Tuning a minibinder against a bacterial DUF3006 protein

The target is a bacterial protein containing a DUF3006 domain. Its binding site is a patch of strands bordered by acidic loops and a little helix.

Target sequence: MAESIEEGSLVFVADGEDGVGAVRRLLPEENAVIVYIENSGDFLIPASGVRAVHAGKVMLDLDHLSRPVLEAIGRARKSEYPH

The starting design is a helical minibinder of 71 residues: SLRARIQAALARNDARVPELAAAGFTPDQISTMRDQLALFEQRVDRRARKGKPPTPGLRRRVRDVERLINQ

Computed backbone of the complex, before any changes:
Amino acid sequence: MAESIEEGSLVFVADGEDGVGAVRRLLPEENAVIVYIENSGDFLIPASGVRAVHAGKVMLDLDHLSRPVLEAIGRARKSEYPH
Amino acid sequence: SLRARIQAALARNDARVPELAAAGFTPDQISTMRDQLALFEQRVDRRARKGKPPTPGLRRRVRDVERLINQ
Repeated sequence: MAESIEEGSLVFVADGEDGVGAVRRLLPEENAVIVYIENSGDFLIPASGVRAVHAGKVMLDLDHLSRPVLEAIGRARKSEYPH
Repeated sequence: SLRARIQAALARNDARVPELAAAGFTPDQISTMRDQLALFEQRVDRRARKGKPPTPGLRRRVRDVERLINQ
């Protein structure tokens, strides 16, 4: 269970980059969180897909995320940087 | 400042939950607007620390969410 994660916590894939989403809901009994990914909607992220929780920020572990989630993250990372 | 506009929009979104629900927004849609604004604020803050202004695209996205919140 991700005990320090709160609703509204911003979600990142890398330090120093723009956030890709935010925590929408905690599912402690499922050991998971629902994360809104920018422009793609809500996704269930298992605890294994969370690399770290630090200073109110949630860092994702890309190696433990499903393909649909990875594709959504890719879209979010490109939304503000058309180059 | 765009950051101040974002903070005002966050406050309005929180204050207007009953009106937004009556207008047909679901709880998830209201949460999405809040989450989008929080992401926009983080981007504004990140660019400001580098001495950079917000992008025109970011300003437009804030305006679009403001329109939804204000109806």

The binder's second helix lies across the site, from target Arg24 and Arg25, past Tyr36 and Leu10, to the loop around Asp18. Its third helix reaches target Glu38 and Glu80. Each design mutates the best one so far, the incumbent, and is compared with it. All structures and binding outcomes here are computed, not measured.

With D28Q and T32W in the second helix, predicted binding comes out far weaker than for the starting design. Binder Asp28 originally forms a salt bridge with target Arg25, while Thr32 hydrogen-bonds to target Arg24 and rests against Tyr36. The mutant cannot be placed reliably, so lost charge and excess bulk are only possible explanations.

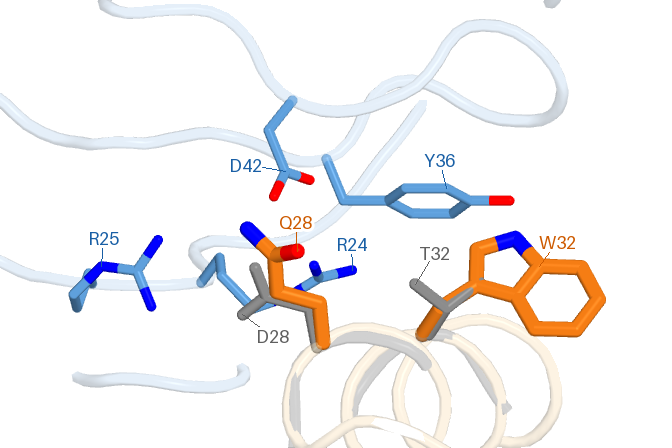
D28Q and T32W overlaid on the earlier pose near target Arg24, Arg25, Tyr36 and Asp42, with old side chains gray, new ones orange and target residues blue. These views use one predicted model apiece and draw its polar contacts as dashes; the text follows the consensus of the predictions, so the two can differ.

Pairing D28E with R61K in the third helix leaves the modelled complex about as stable as before. Binder Glu28 loses the bridge to target Arg25 and only grazes Arg24. Lys61 keeps the bridge to target Glu38, drops the one to Glu80, and hydrogen-bonds to Ser79 instead of Asn39. The starting design stays.

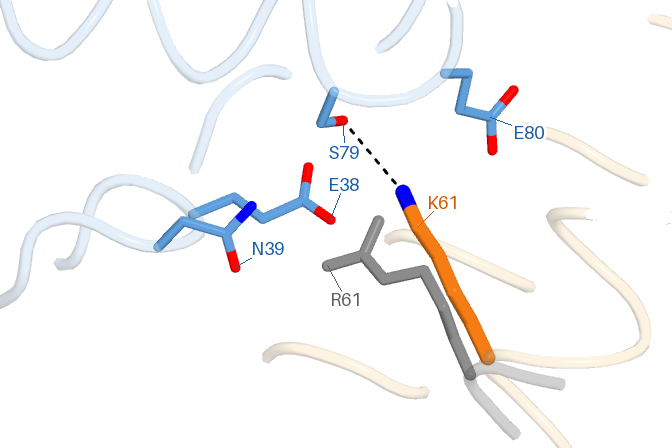
R61K beside target Glu38, Asn39, Ser79 and Glu80.

Predicted target engagement improves with D35L and Q42D, both in the second helix. Binder Leu35 gives up a salt bridge with target Arg24 and instead nestles against it, still touching Ala22 and Tyr36. Leucine plausibly suits this surface of methyl group, aromatic ring and arginine stem. Binder Asp42 keeps target Leu10 but loses glutamine's contacts with Phe12, Asp18 and Gly19. Both mutations carry forward and share the credit.

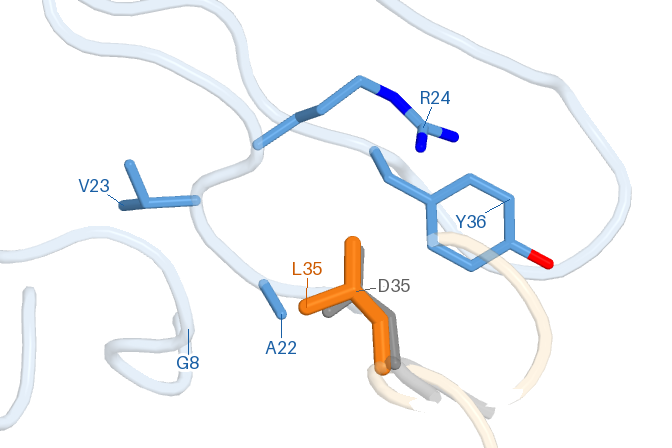
D35L among target Gly8, Ala22, Val23, Arg24 and Tyr36.

With T32D and R61Q in place, the binder is predicted to fall far short of the incumbent. Its Asp32 turns a hydrogen bond with target Arg24 into a salt bridge, but sits near the target's negative Asp42. Gln61 reduces the salt bridge with target Glu38 to a hydrogen bond. Repulsion, lost attraction or both could be responsible.

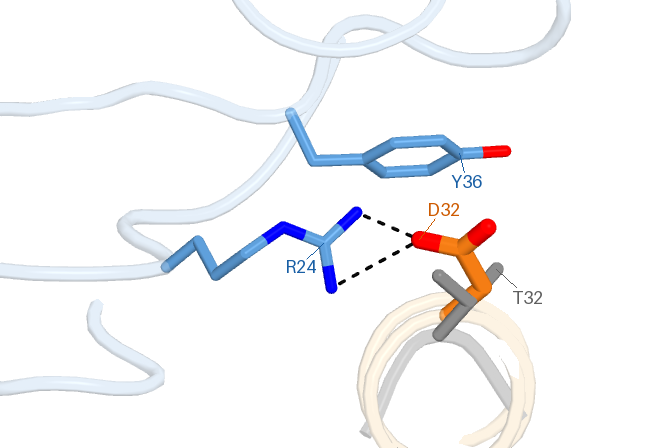
T32D beside target Arg24 and Tyr36.

D42V and R43L, neighbors in the second helix, likely disfavor complex formation strongly. In the incumbent, binder Asp42 simply touches target Leu10, whereas Arg43 bridges target Glu38 and Glu80 and hydrogen-bonds to the Gly19 backbone. No dependable pose emerges for the mutant. Leucine can make none of those polar contacts, so R43L is the more natural suspect.

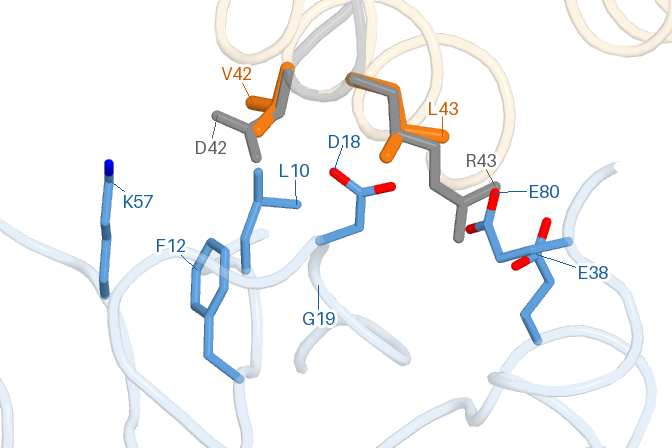
D42V and R43L overlaid on the earlier pose near target Leu10, Asp18, Gly19, Glu38 and Glu80.

With D28G and L35K, computed binding comes out far weaker, and the binder's placement is uncertain. Glycine cannot keep Asp28's bridge to target Arg25 and tends to loosen helices. Lysine would put a positive charge where Leu35 lies against target Ala22, Tyr36 and the positive Arg24. Either could explain the loss.

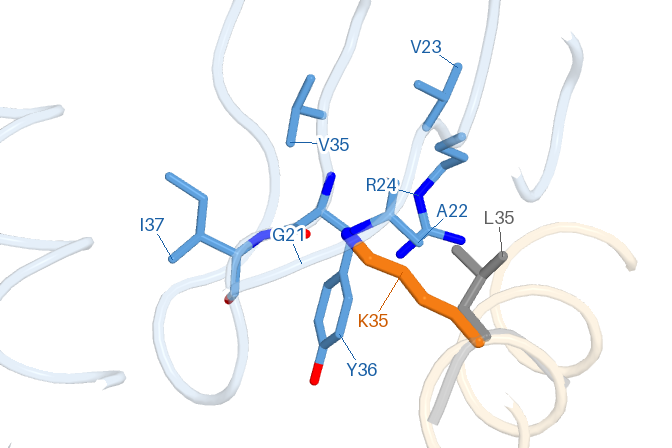
L35K overlaid on the earlier pose near target Ala22, Val23, Arg24 and Tyr36.

R61K on its own stabilizes the predicted complex. In this incumbent, binder Arg61 bridges only target Glu38, while lysine bridges both Glu38 and Glu80 and hydrogen-bonds to Ser79. The charge is the same, so the gain probably reflects fit. Earlier, D28E may have masked the benefit, though the background also differed. Lys61 is kept.

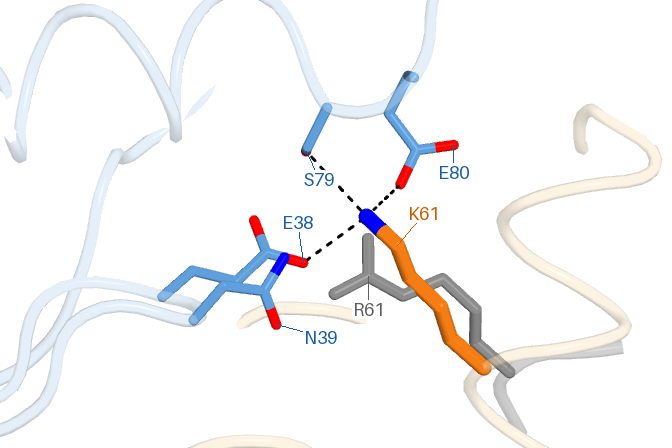
R61K with target Glu38, Asn39, Ser79 and Glu80.

Modelled engagement improves with A4E in the first helix and G57R in the third. Binder position 4 has no lasting target contact before or after. Gly57 only brushes target Glu80, but arginine lies against Glu80 and Pro82 and hydrogen-bonds to the Ser79 backbone. That added reach is a plausible explanation, though it is not tested alone. Both mutations join the incumbent.

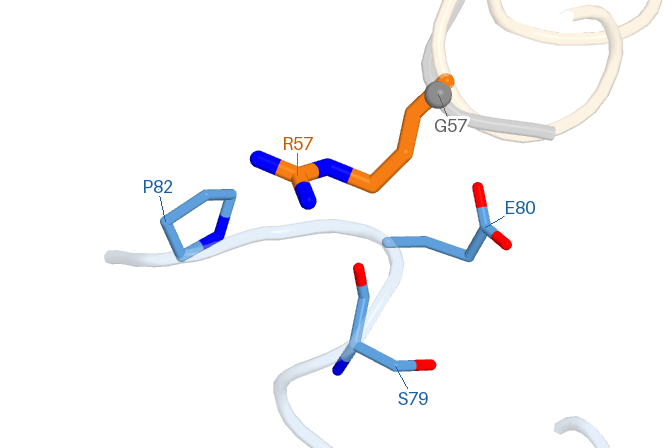
G57R beside target Ser79, Glu80 and Pro82.

With S31T in the second helix and L68A in the third, the binder roughly matches the incumbent in prediction. Thr31 loses serine's hydrogen bond to target Arg24 and only skims that residue, and binder position 68 makes no steady contact either way. The hydrogen bond seems dispensable, but neither mutation is kept.

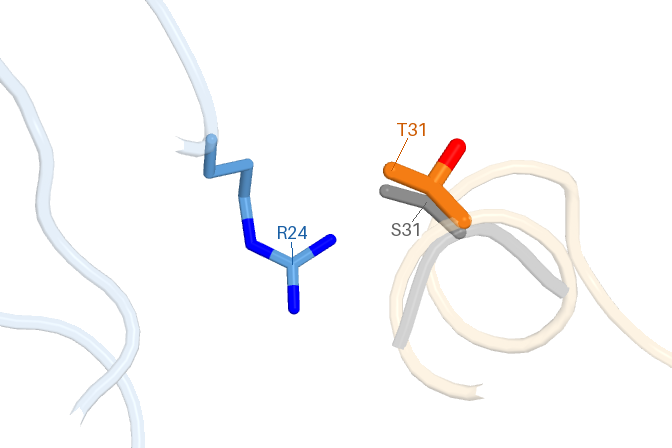
S31T beside target Arg24.

S31T with V65F, in the third helix, likely disfavors complex formation by a wide margin. Thr31 again just skims target Arg24, and neither residue at binder position 65 holds a target contact. Since S31T is tolerated in the previous design, bulky Phe65 may be shifting the helices. Consistent with that, binder Leu39, Arg46 and Thr55 lose contacts with target Glu38, Phe12 and Glu80, respectively, although other contacts form.

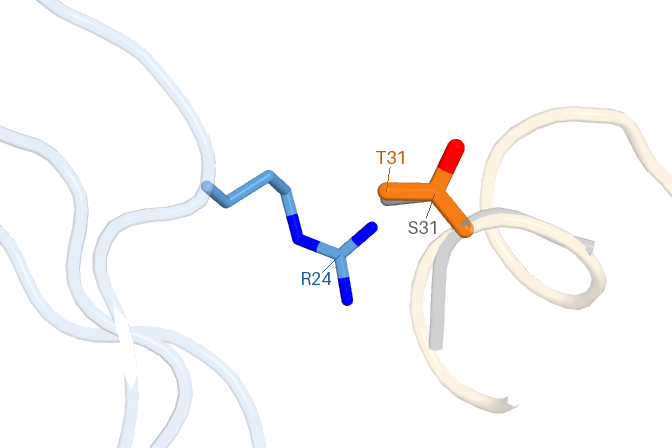
S31T and target Arg24 in the design that also carries V65F.

With L35W and A38I in the second helix, predicted binding comes out weaker. Binder Trp35 spreads to target Glu7, Gly8 and Val23 but leaves Tyr36. Ile38 settles against target Leu10, which alanine hardly reaches. Elsewhere, binder Leu39 loses target Val20 and Arg57 loses target Pro82, so the added bulk may disturb the wider fit.

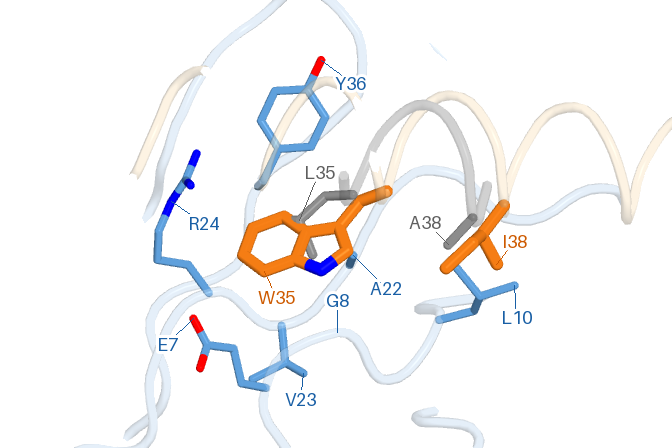
L35W and A38I among target Glu7, Gly8, Leu10, Ala22, Arg24 and Tyr36.

D14R, in the first helix, leaves the stability of the modelled complex essentially unchanged. Neither side chain engages the target steadily, which may be why reversing the charge matters little, even though binder Thr55 loses its hydrogen bond to target Glu80. The incumbent stays.

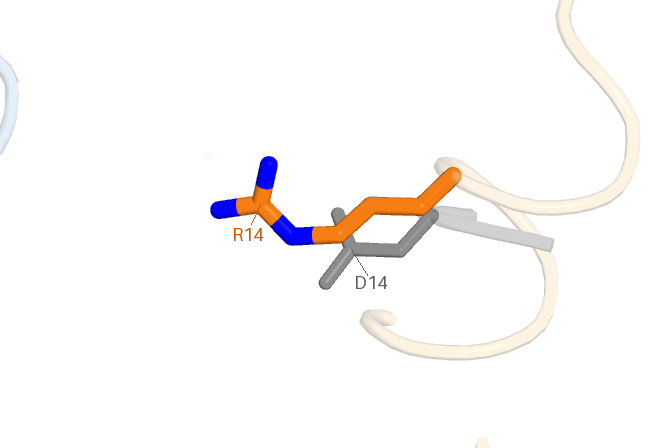
D14R, with no target residue near enough to draw.

Predicted engagement drops sharply with R46W in the second helix and L58K in the third. In the incumbent, Arg46 leans on target Phe12 and hydrogen-bonds to the Glu17 backbone, despite the target's positive Lys57 nearby. Binder Leu58 only grazes target Glu80. The mutant has no trustworthy pose, so the contacts cannot say which change does the damage.

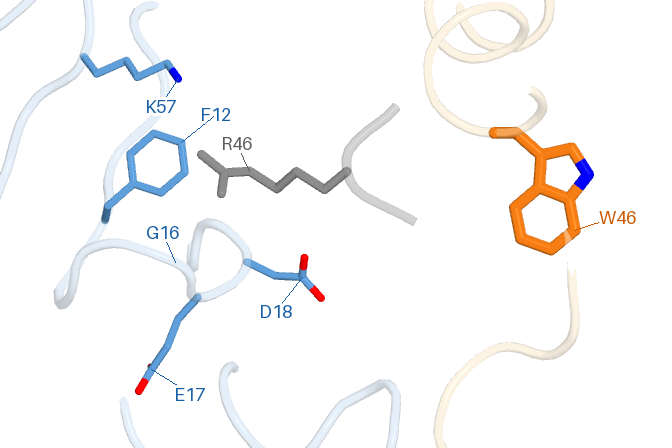
R46W overlaid on the earlier pose near target Phe12, Gly16, Glu17, Asp18 and Lys57.

With L35F and R57G in place, the binder is expected to perform about as well as the incumbent. Phe35 keeps leucine's contacts, including target Tyr36, and adds Glu7, Gly8 and Val23. Gly57 gives up arginine's hold on target Ser79, Glu80 and Pro82. A gain may be cancelling a loss, and neither mutation is adopted.

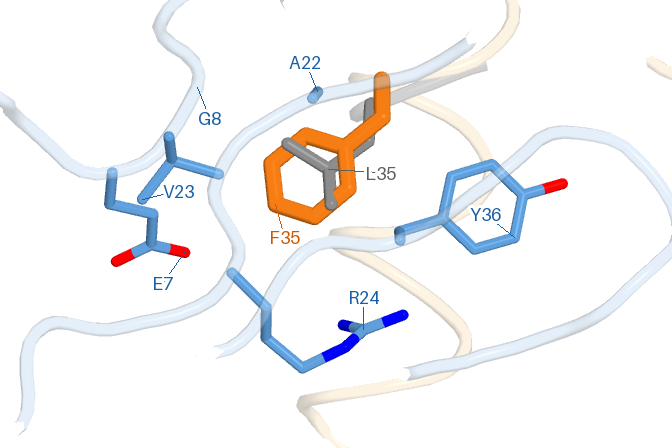
L35F among target Glu7, Gly8, Ala22, Val23, Arg24 and Tyr36.

S31T with A38L likely favors complex formation. Binder Thr31 trades serine's hydrogen bond with target Arg24 for contact with Glu7. Leu38 rests on target Gly8, where alanine only brushed Leu10, and binder Arg34 gains a salt bridge to target Glu7. Together the mutations seem to extend the interface along this edge, and both carry forward.

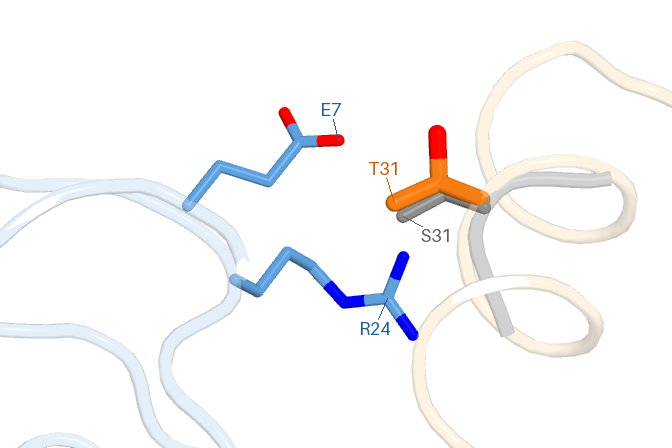
S31T with target Glu7 and Arg24.

L38I and F40L, both in the second helix, destabilize the predicted complex. Binder position 38 shifts from target Gly8 to Leu10, and position 40 loses its faint touch on target Glu38. Binder Thr55 and Arg57 also lose contacts with target Glu80. Both designs with Ile38 fare worse, perhaps because isoleucine branches close to the helix backbone, but each carries another mutation.

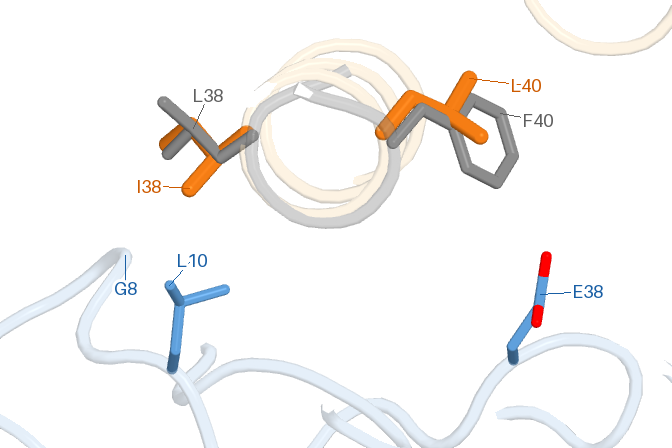
L38I and F40L near target Gly8, Leu10 and Glu38.

With D28M and L39R in the second helix, computed binding comes out far weaker. Met28 keeps a backbone hydrogen bond to target Arg24 but loses the salt bridges to Arg24 and Arg25. Arg39 gives up leucine's contact with target Leu10 and bridges Glu38 and Glu80. It also hydrogen-bonds to the target's Gly19 backbone as binder Arg43 loses that bond, so it may merely compete for partners already served.

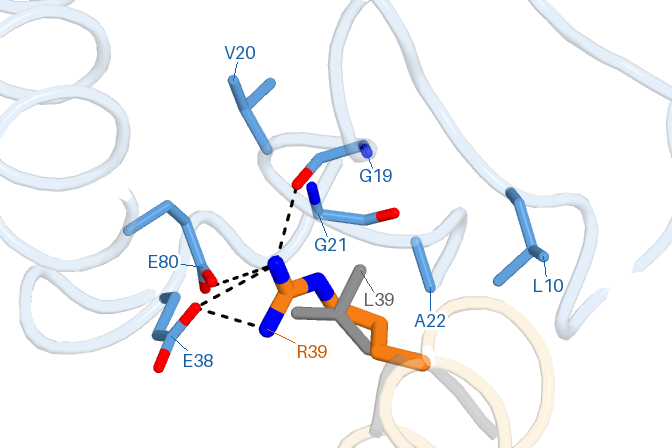
L39R among target Leu10, Gly19, Val20, Gly21, Glu38 and Glu80.

Predicted engagement is greatly reduced with L35D and L38A, which restore two starting residues. Binder Asp35 regains its salt bridge with target Arg24 but loses leucine's close fit against Val23 and Arg24. Ala38 no longer reaches target Gly8, and binder Thr31 and Arg34 let go of target Glu7. The salt bridge appears to be a poor substitute for nonpolar coverage here.

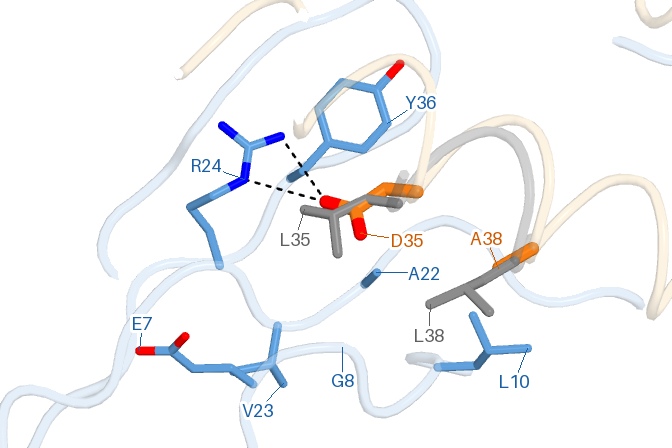
L35D and L38A among target Glu7, Gly8, Leu10, Val23, Arg24 and Tyr36.

The best design overall carries A4E, S31T, D35L, A38L, Q42D, G57R and R61K. It is predicted to bind far better than the start, and its interface is modelled with confidence.

Final sequence: SLRERIQAALARNDARVPELAAAGFTPDQITTMRLQLLLFEDRVDRRARKGKPPTPRLRRKVRDVERLINQ

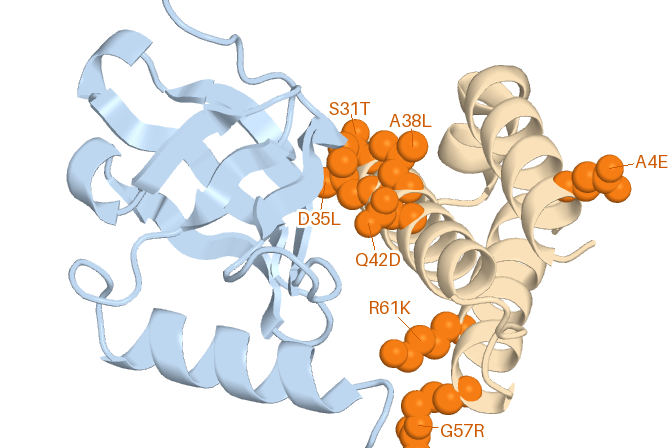
The whole final complex, with the target pale blue, the binder pale orange and side chains that differ from the start as orange spheres.

The predictions favor a helix with a nonpolar center and charged ends. Leucines at binder positions 35, 38 and 39 cover the target around Gly8, Leu10, Gly19 through Arg24, and Tyr36. Phenylalanine may also serve at 35. At one end, the favored design offers Asp28 to target Arg24 and Arg25, a compact Thr32 to target Arg24 and Tyr36, and Thr31 and Arg34 to target Glu7.

At the other end, the predictions favor positive side chains. Binder Arg43 and Lys61 pair with target Glu38 and Glu80, Arg57 follows target Ser79 to Pro82, and Arg46 meets target Phe12 and Glu17. Lysine at 61 is the only gain traced to a single mutation.

The warnings all come from paired mutations, so they are tentative. The predictions argue against removing the binder's charge at 28, 43, 46 or 61, placing charge at 32, 35 or 39, using isoleucine at 38, and introducing tryptophan at 32, 35 or 46 or phenylalanine at 65.